# Mutating an antibody Fv against a Thermofilaceae DUF2283 protein

The binder covered a patch of strands and adjoining loops on a DUF2283 domain-containing protein from Thermofilaceae, a surface rich in charged side chains with hydrophobic ones among them. All structures and binding outcomes here were computed, not measured.

Target sequence: MFRSVYDVSSNSLKIVTLEGKEPVKTLKAGEDILIRVDEHGNVLEIEFRDPKKIISTLLKSYLEAPTV

Starting Fv: VH: QVQLVQSGAEVKKPGSSVKVSCKASGGNISNFIISWVRQAPGQGLEWMGWISLLDDKENYAQKFQGRVIITADESSNTAYMELNSLKSEDTAVYYCAKHPTIQEGGILILDRSALDIWGQGTMVTVSS VL: DIVLTQTPLSLPVSLGDQASISCRSSQSLVDSDGYTFLHWYLQKPGQSPKLLIYKVSNRFSGVPDRFSGSGSGTDFTLKISRVEAEDLGVYFCSQGGVNNIFTFGAGTKLELK

Here is the predicted structure of the unmutated complex.
């Protein structure tokens, strides 16, 4: 079960996907998404910076997607 | 090419503080993890701590906890190490060094393992 | 803290010799996934250290294939198959990535007989 934490002061939403390990790598995708992984690439935590911006972007992509 | 260029040598008295700078070029320091490592004359290497602006995190060796402050300034692309309450045994060359950064297909990967790029070192001499 | 013990502290060689440097850890360096965060650096006289080998056996970019690393658990070895003049200096083993804490061995000086 995923655990989410929003920090108002940093405007950052973190989703903890696996507990009990220390991250070895941090992956930055664009300006707003950080993914912390172990050495095998197992995802430990996903951080969304400015989550309202990300939601807006995802919604735009969904609305512009071709209808099948 | 990433380079780390450090500030010049310093001579300090016991009880004072020193702040060594480490200016990055060829990359953005906010995307680096920077460690500080020192070497007393004729001695081995001693890790002091690291900072990651991206992760908003610092970590310090227990020996230096409470005496060392590691910071970074994104606007000047510079990391800093401040060592307080200096003693003669703090006489050493102080190095900044970066942990690996990998760019793959628009993904930046910060790896917290080894130290791939080192600054030239800053001699700090503590004497009465 | 994890203590790394290097032997020998001084290693006199002739050019063309094979050299072998040992690093022993006070604790196992194997993480929960079987990876080991042991690294090797060379510091030539008057220079900053340079990365040679990372994660036991991986040669860093530009490092000649005469350098090899091996070992597991607590015992690690750096080998140089044929020593060249540019290989002289002090070799340090290091551990890092376990608990985000880094330590170094005391160094092994590779020098001419």
């Amino acid at each position: 079960m995923f655990r989410s934490v929003y920090d108002v002061s940093s405007n950052s939403l973190k989703i903890v996907t696996l507990e009990g390990k220390e991250p070895v790598k941090t992956l930055k995708a664009g300006e707003d998404i950080l993914i912390r992984v172990d050495e095998h690439g197992n995802v430990l935590e996903i951080e969304f910076r400015d989550p309202k911006k990300i939601i807006s972007t995802l919604l735009k992509s969904y609305l512009e997607a071709p209808t099948v | 090419q990433v380079q780390l260029v450090q500030s010049g040598a310093e001579v300090k008295k016991p009880g004072s503080s020193v702040k060594v700078s480490c200016k990055a070029s060829g990359g953005n320091i906010s995307n680096f993890i920077i460690s500080w490592v020192r070497q007393a004359p004729g001695q081995g290497l001693e890790w002091m701590g690291w900072i990651s602006l991206l992760d908003d995190k610092e970590n310090y060796a227990q020996k230096f906890q409470g005496r060392v402050i590691i910071t970074a300034d994104e606007s000047s692309n510079t990391a800093y190490m401040e060592l307080n309450s200096l003693k003669s045994e703090d006489t050493a060359v102080y190095y900044c060094a970066k942990h690996p950064t990998i760019q793959e297909g628009g993904i930046l990967i910060l790896d917290r393992s080894a130290l791939d790029i080192w600054g030239q070192g800053t001699m700090v001499t503590v004497s009465s | 803290d994890i203590v790394l013990t290097q032997t020998p502290l001084s290693l006199p060689v002739s050019l063309g010799d094979q050299a072998s440097i040992s690093c022993r850890s006070s604790q196992s360096l194997v993480d929960s996934d079987g990876y080991t965060f042991l690294h090797w650096y060379l510091q030539k006289p008057g220079q900053s250290p340079k990365l040679l080998i990372y994660k036991v056996s991986n040669r860093f970019s530009g490092v000649p294939d005469r350098f090899s690393g091996s070992g597991s658990g607590t015992d690690f070895t750096l080998k140089i198959s044929r020593v060249e003049a540019e290989d002289l200096g002090v070799y340090f083993c290091s551990q890092g990535g376990v608990n985000n804490i880094f330590t170094f061995g005391a160094g092994t000086k590779l020098e001419l007989k």

Numbering ran sequentially along each chain. In the starting model, CDR-H3 lay along the target strand from Val24 to Lys28, pairing with its backbone. CDR-H2 reached target Thr26, Lys28, Leu34, Arg36 and Arg49, while the light chain covered the loops around target Lys21, Glu39 and His40. Each mutant was built on the best design so far, called the baseline, and compared with it.

## Mutant 1

In this binder, heavy-chain N28S + I102S was predicted to boost binding. Neither Asn28 in CDR-H1 nor Ile102 in CDR-H3 had touched the target consistently, and neither serine did, so contacts left the gain unexplained. Both mutations entered the baseline.

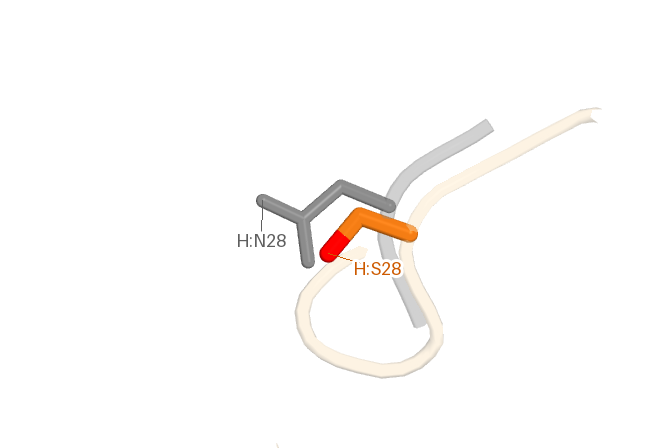
Heavy-chain N28S, with no target residue near enough to draw; close-ups show old side chains in gray, new ones in orange and target residues in blue. Throughout, dashed lines are the polar contacts of just the one model drawn; the text goes by what most predictions agree on, which may be fewer bonds.

## Mutant 2

With heavy-chain L54I, the modelled complex seemed more loosely bound. Like leucine, isoleucine at this CDR-H2 position rested against target Lys28 and Leu34 and made a backbone hydrogen bond to Arg49. The unchanged contacts offered no explanation, though branching nearer the backbone may have fitted less well. Leu54 stayed.

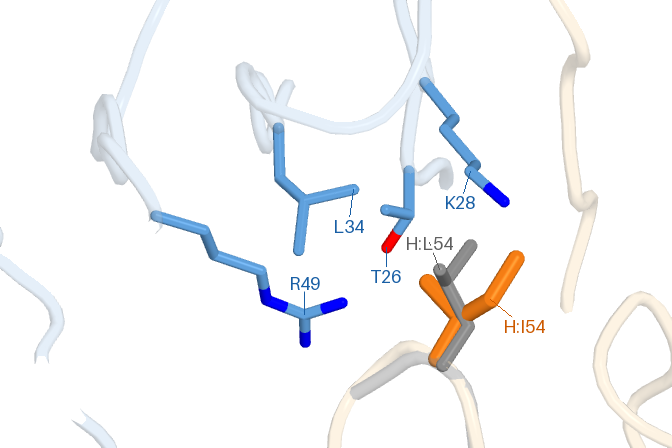
Heavy-chain L54I beside target Thr26, Lys28, Leu34 and Arg49.

## Mutant 3

Heavy-chain L108I was expected to weaken the complex. Leu108 in CDR-H3 had paired backbone to backbone with target Lys28 and leaned against that residue. The isoleucine mutant could not be placed reliably, hinting that side-chain shape mattered here as well as hydrophobicity. It was dropped.

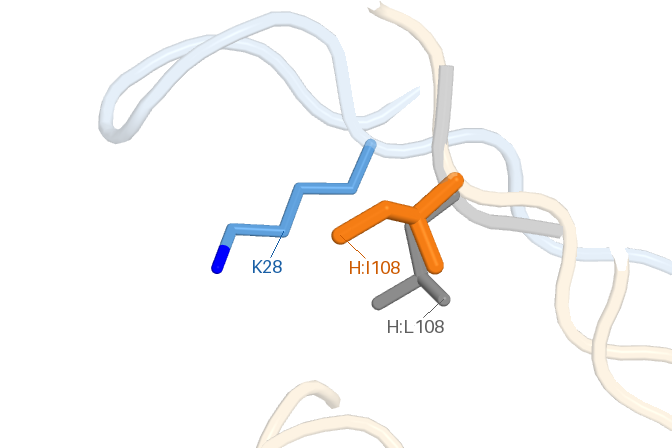
Heavy-chain L108I beside target Lys28.

## Mutant 4

Introduced together, heavy-chain R112N + light-chain D33P + V98I were a predicted setback for binding. In CDR-H3, Asn112 kept arginine's backbone pairing and contact with target Val24 but lost Pro23. In CDR-L1, Pro33 gave up aspartate's salt bridge to target Lys21 and backbone hydrogen bond to His40. In CDR-L3, Ile98 lost valine's faint contact with target Glu22.

Elsewhere, heavy-chain Asn31 gained a hydrogen bond to target Lys28 and light-chain Tyr35 reached Val24, but heavy-chain packing against Thr26, Leu27 and Lys25 thinned. No single mutation could be blamed, and none was kept.

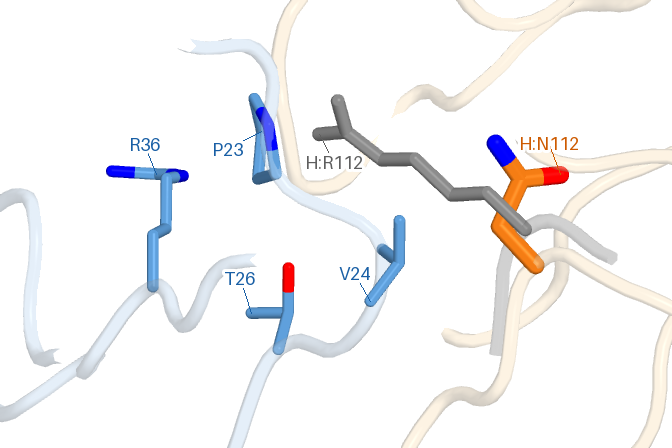
Heavy-chain R112N with target Pro23, Val24, Thr26 and Arg36.

## Mutant 5

Against the baseline, heavy-chain L54H + light-chain D33E + Y35P came out far worse in predicted binding. No dependable pose emerged. The mutations replaced the leucine against target Leu34, lengthened the acid facing Lys21 and removed the CDR-L1 ring lying against Glu39 and His40. Any of these might have mattered, and the baseline stood.

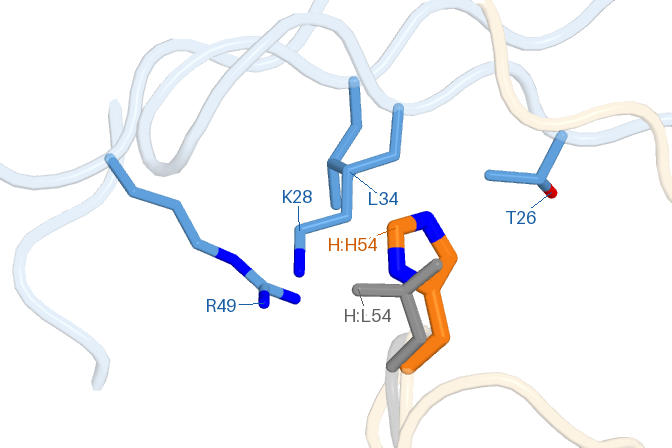
Heavy-chain L54H laid onto the baseline pose, with target Thr26, Lys28, Leu34 and Arg49.

## Mutant 6

In this binder, heavy-chain R112I was predicted to reduce binding sharply. Arg112 had covered target Pro23 and Val24, though close to the like charge of Arg36. Isoleucine removed that possible repulsion, yet the pose became uncertain, suggesting that arginine's fit outweighed its electrostatic cost. Arginine remained.

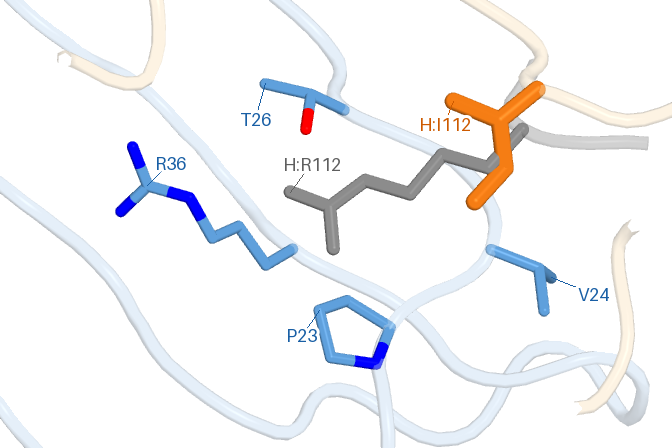
Heavy-chain R112I near target Pro23, Val24, Thr26 and Arg36.

## Mutant 7

With heavy-chain R112Y, the computed complex seemed less tightly bound. Tyrosine retained the contacts with target Pro23 and Val24, reached Lys25 and hydrogen-bonded to Thr26. However, heavy-chain Ile109 lost touch with target Leu27, so the ring may have gained its contacts at the expense of the loop's overall seating. It was not adopted.

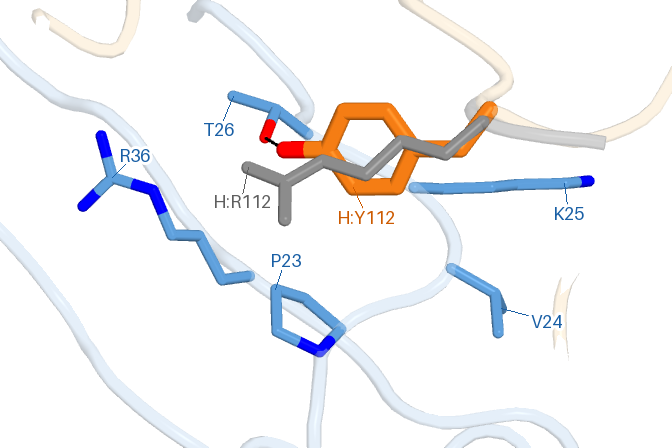
Heavy-chain R112Y with target Pro23 through Thr26, and Arg36.

## Mutant 8

Heavy-chain L54M + L108D + light-chain D33R was expected to weaken the complex greatly. The mutant found no convincing position on the target. Both leucines against target Lys28 were gone, and a positive charge replaced the salt-bridge partner of Lys21. Repulsion there was plausible but was not tested alone. All three were discarded.

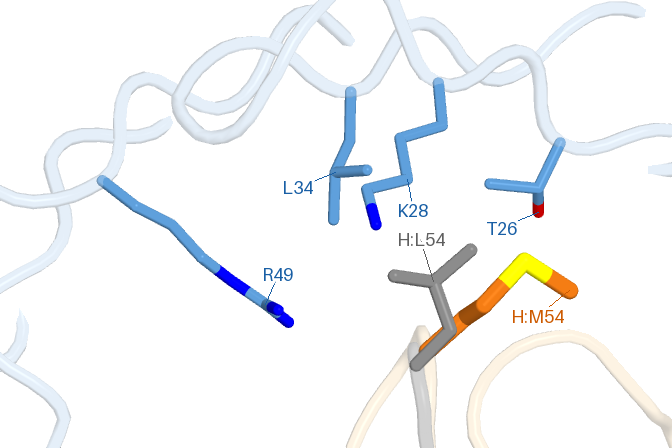
Heavy-chain L54M overlaid on the baseline pose, with target Thr26, Lys28, Leu34 and Arg49.

## Mutant 9

Introduced into this binder, heavy-chain L108Y + light-chain D33N was a large predicted setback. A bulky ring replaced the leucine against target Lys28, while asparagine kept roughly aspartate's shape but lacked the charge to pair with Lys21. The binding mode was unresolved and the two effects inseparable. Neither mutation went forward.

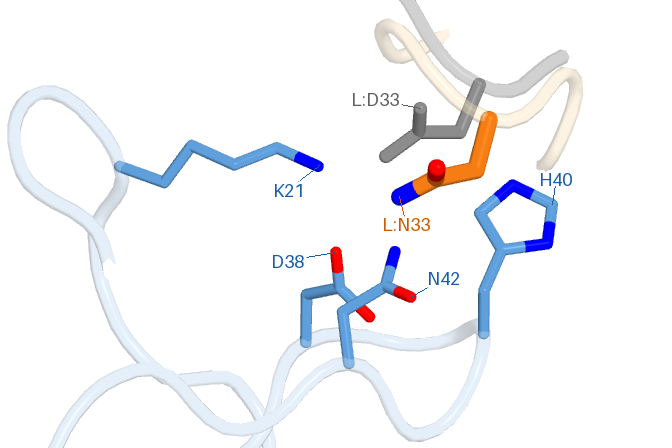
Light-chain D33N placed on the baseline pose, with target Lys21, Asp38, His40 and Asn42.

## Mutant 10

Relative to the baseline, heavy-chain A114R was computed to bind better. This CDR-H3 position made no lasting target contact as alanine or arginine, but light-chain Asp31 gained a hydrogen bond to target His40. The benefit may therefore have been indirect, through the arrangement of the loops. A114R joined the baseline.

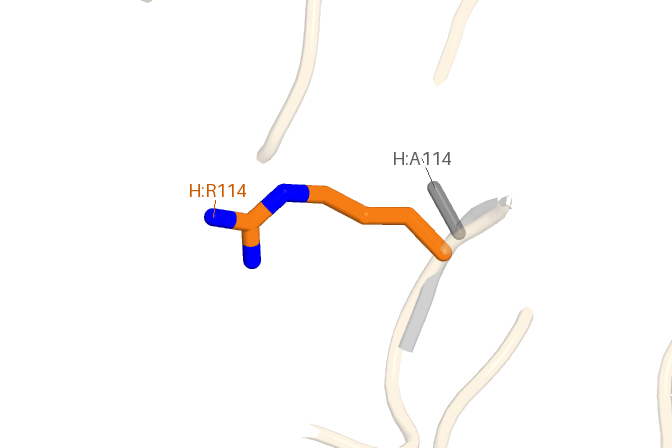
Heavy-chain A114R, with no target residue close enough to show.

## Mutant 11

In this binder, heavy-chain D55Y cut predicted binding severely. Asp55 in CDR-H2 had hydrogen-bonded to target Thr26 and formed a salt bridge with Arg36. The Fv adopted a different pose, with Tyr55 against target Val5 and Lys14. A large neutral ring could not supply the salt bridge, which probably helped anchor the original pose. Asp55 was retained.

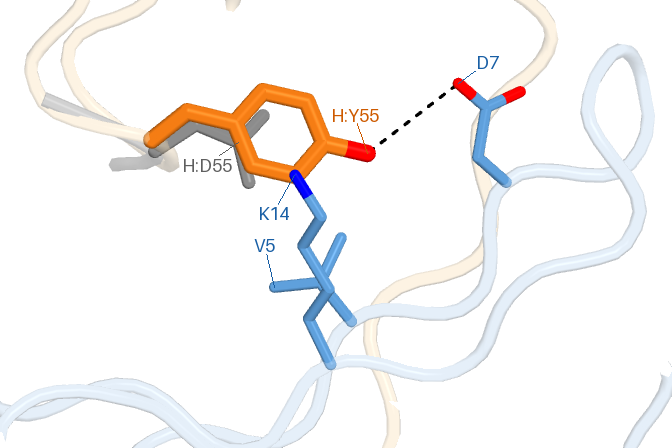
Heavy-chain D55Y with target Val5, Asp7 and Lys14, the old binder laid onto the new pose.

## Mutant 12

With heavy-chain L115I + light-chain G96N + V98E, the modelled complex seemed more tightly bound. Position 115 in CDR-H3 and position 96 in CDR-L3 stayed clear of the target, and Glu98 only grazed target Glu22.

Other light-chain contacts shifted. Asp33 regained its backbone hydrogen bond to target His40, and Lys55 its salt bridge with Glu39. Asp31 lost its bond to His40 but also its unfavorable closeness to Glu39. Better charge pairing may have explained the gain, though no one mutation could be credited. All three were carried forward.

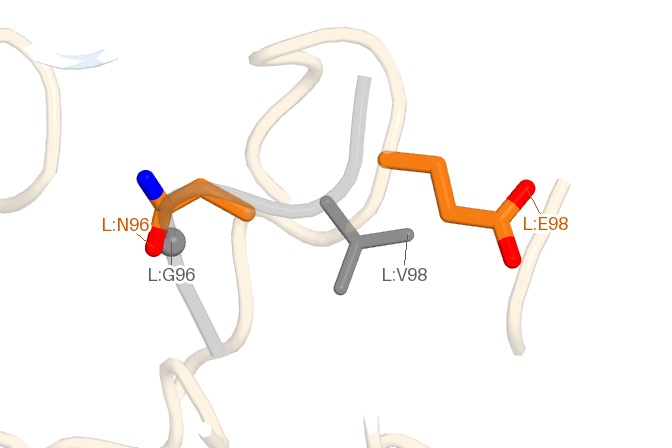
Light-chain V98E + G96N, with no target residue within drawing range.

## Mutant 13

Heavy-chain I107Q + L110V + light-chain D33H was expected to weaken the complex substantially. In CDR-H3, Gln107 touched target Ala29 in place of isoleucine's hydrophobic contact with Leu27, while Val110 preserved the backbone pairing with Thr26. Light-chain His33 still hydrogen-bonded to target His40 but had no salt bridge to Lys21. Either loss could have contributed, and the baseline was unchanged.

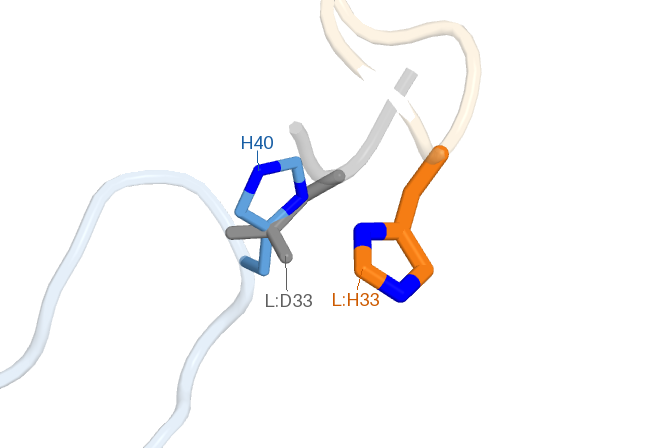
Light-chain D33H beside target His40, the old binder laid onto the new pose.

## Mutant 14

Introduced together, heavy-chain I109L + R112H + light-chain N100K were a major setback for predicted binding. Leu109 kept the contacts with target Lys25 and Leu27. His112, much like the earlier tyrosine, added contact with Lys25 and a hydrogen bond to Thr26. In CDR-L3, Lys100 lost asparagine's hydrogen bond to the target Pro23 backbone and merely brushed Pro23 and Val24.

Heavy-chain Asn31 gained a bond to target Lys28, while Asp55 stopped resting against Thr26. These exchanges did not clearly account for so large a drop. The set was rejected.

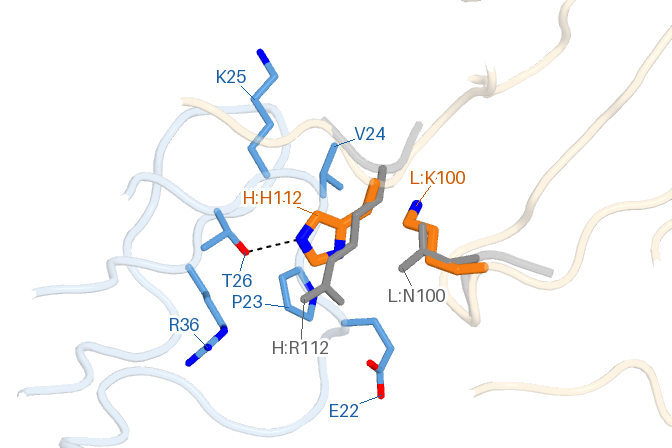
Heavy-chain R112H + light-chain N100K with target Glu22 through Thr26, and Arg36.

## Mutant 15

Compared with the baseline, heavy-chain I107D + L108I + light-chain Y35N was predicted to bind far worse. Its placement was unreliable. It put a charge where isoleucine had met target Leu27, removed the ring against Glu39 and His40, and repeated L108I, already unfavorable alone on an earlier baseline. None was kept.

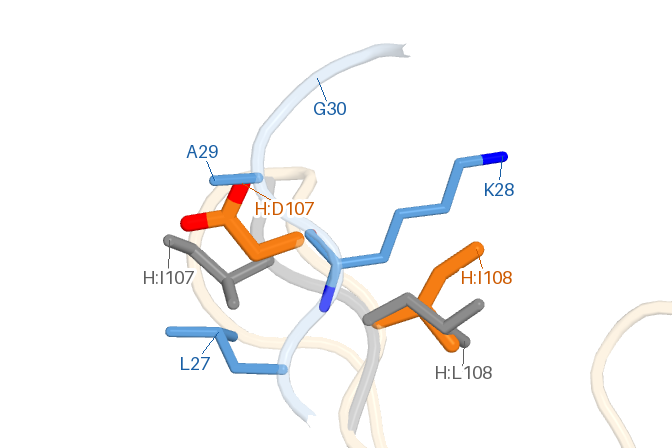
Heavy-chain L108I + I107D with target Leu27, Lys28, Ala29 and Gly30.

## Mutant 16

In this binder, heavy-chain Q103N + light-chain G97K left predicted binding about the same. These CDR-H3 and CDR-L3 positions had no persistent target contact before or after, consistent with the neutral result. The baseline stayed as it was.

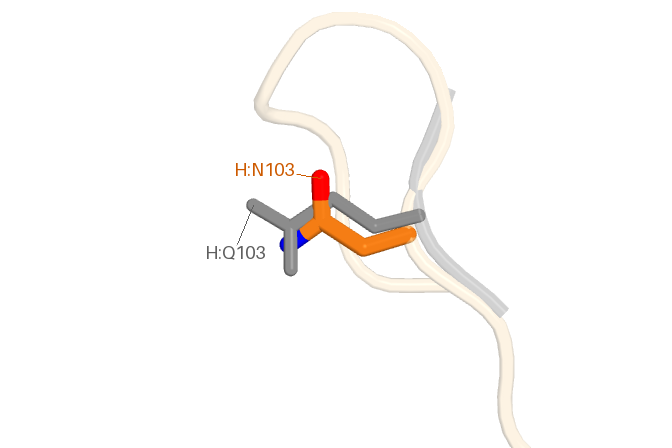
Heavy-chain Q103N, with no target residue near enough to appear.

## The final design and what the target favored

Mutant 12 was the best overall, carrying heavy-chain N28S + I102S + A114R + L115I and light-chain G96N + V98E. Its predicted binding was far better than the starting Fv's, with moderate confidence in the modelled interface.

Final Fv: VH: QVQLVQSGAEVKKPGSSVKVSCKASGGSISNFIISWVRQAPGQGLEWMGWISLLDDKENYAQKFQGRVIITADESSNTAYMELNSLKSEDTAVYYCAKHPTSQEGGILILDRSRIDIWGQGTMVTVSS VL: DIVLTQTPLSLPVSLGDQASISCRSSQSLVDSDGYTFLHWYLQKPGQSPKLLIYKVSNRFSGVPDRFSGSGSGTDFTLKISRVEAEDLGVYFCSQNGENNIFTFGAGTKLELK

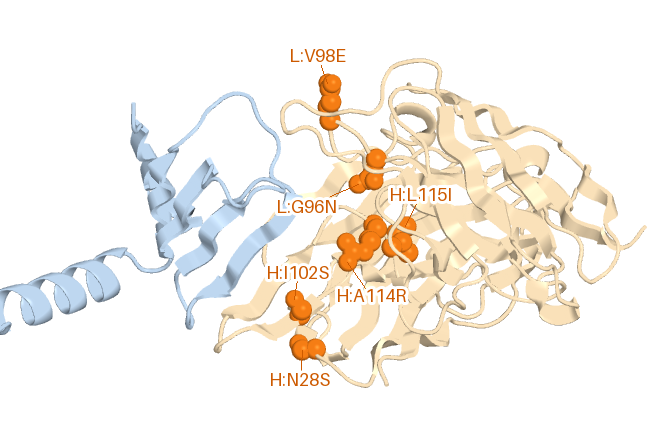
The final complex, target in pale blue and binder in pale orange, with side chains changed from the start as orange spheres.

The predictions favored preserving the direct contacts, since every gain came from positions with little or no target contact. At the core, heavy-chain Leu108, Leu110 and Arg112 paired with the backbone of target Lys28, Thr26 and Val24, while hydrophobic Ile107 and Ile109 covered Leu27. Single mutations supported leucine over isoleucine at heavy-chain 54 and 108, arginine over isoleucine or tyrosine at 112, and a small acid over tyrosine at 55, facing target Arg36.

On the light chain, the models favored acidic Asp33 near target Lys21, aromatic Tyr35 and Phe37 and basic Lys55 around Glu39, and Asn100 bonding to the Pro23 backbone. That evidence was weaker, because positions 33, 35 and 100 changed only in combinations, and 37 and 55 never changed. Overall, the predictions argued against breaking the salt bridges, swapping interface leucines for similar-looking residues, or adding bulk along the target strand merely to make more contacts.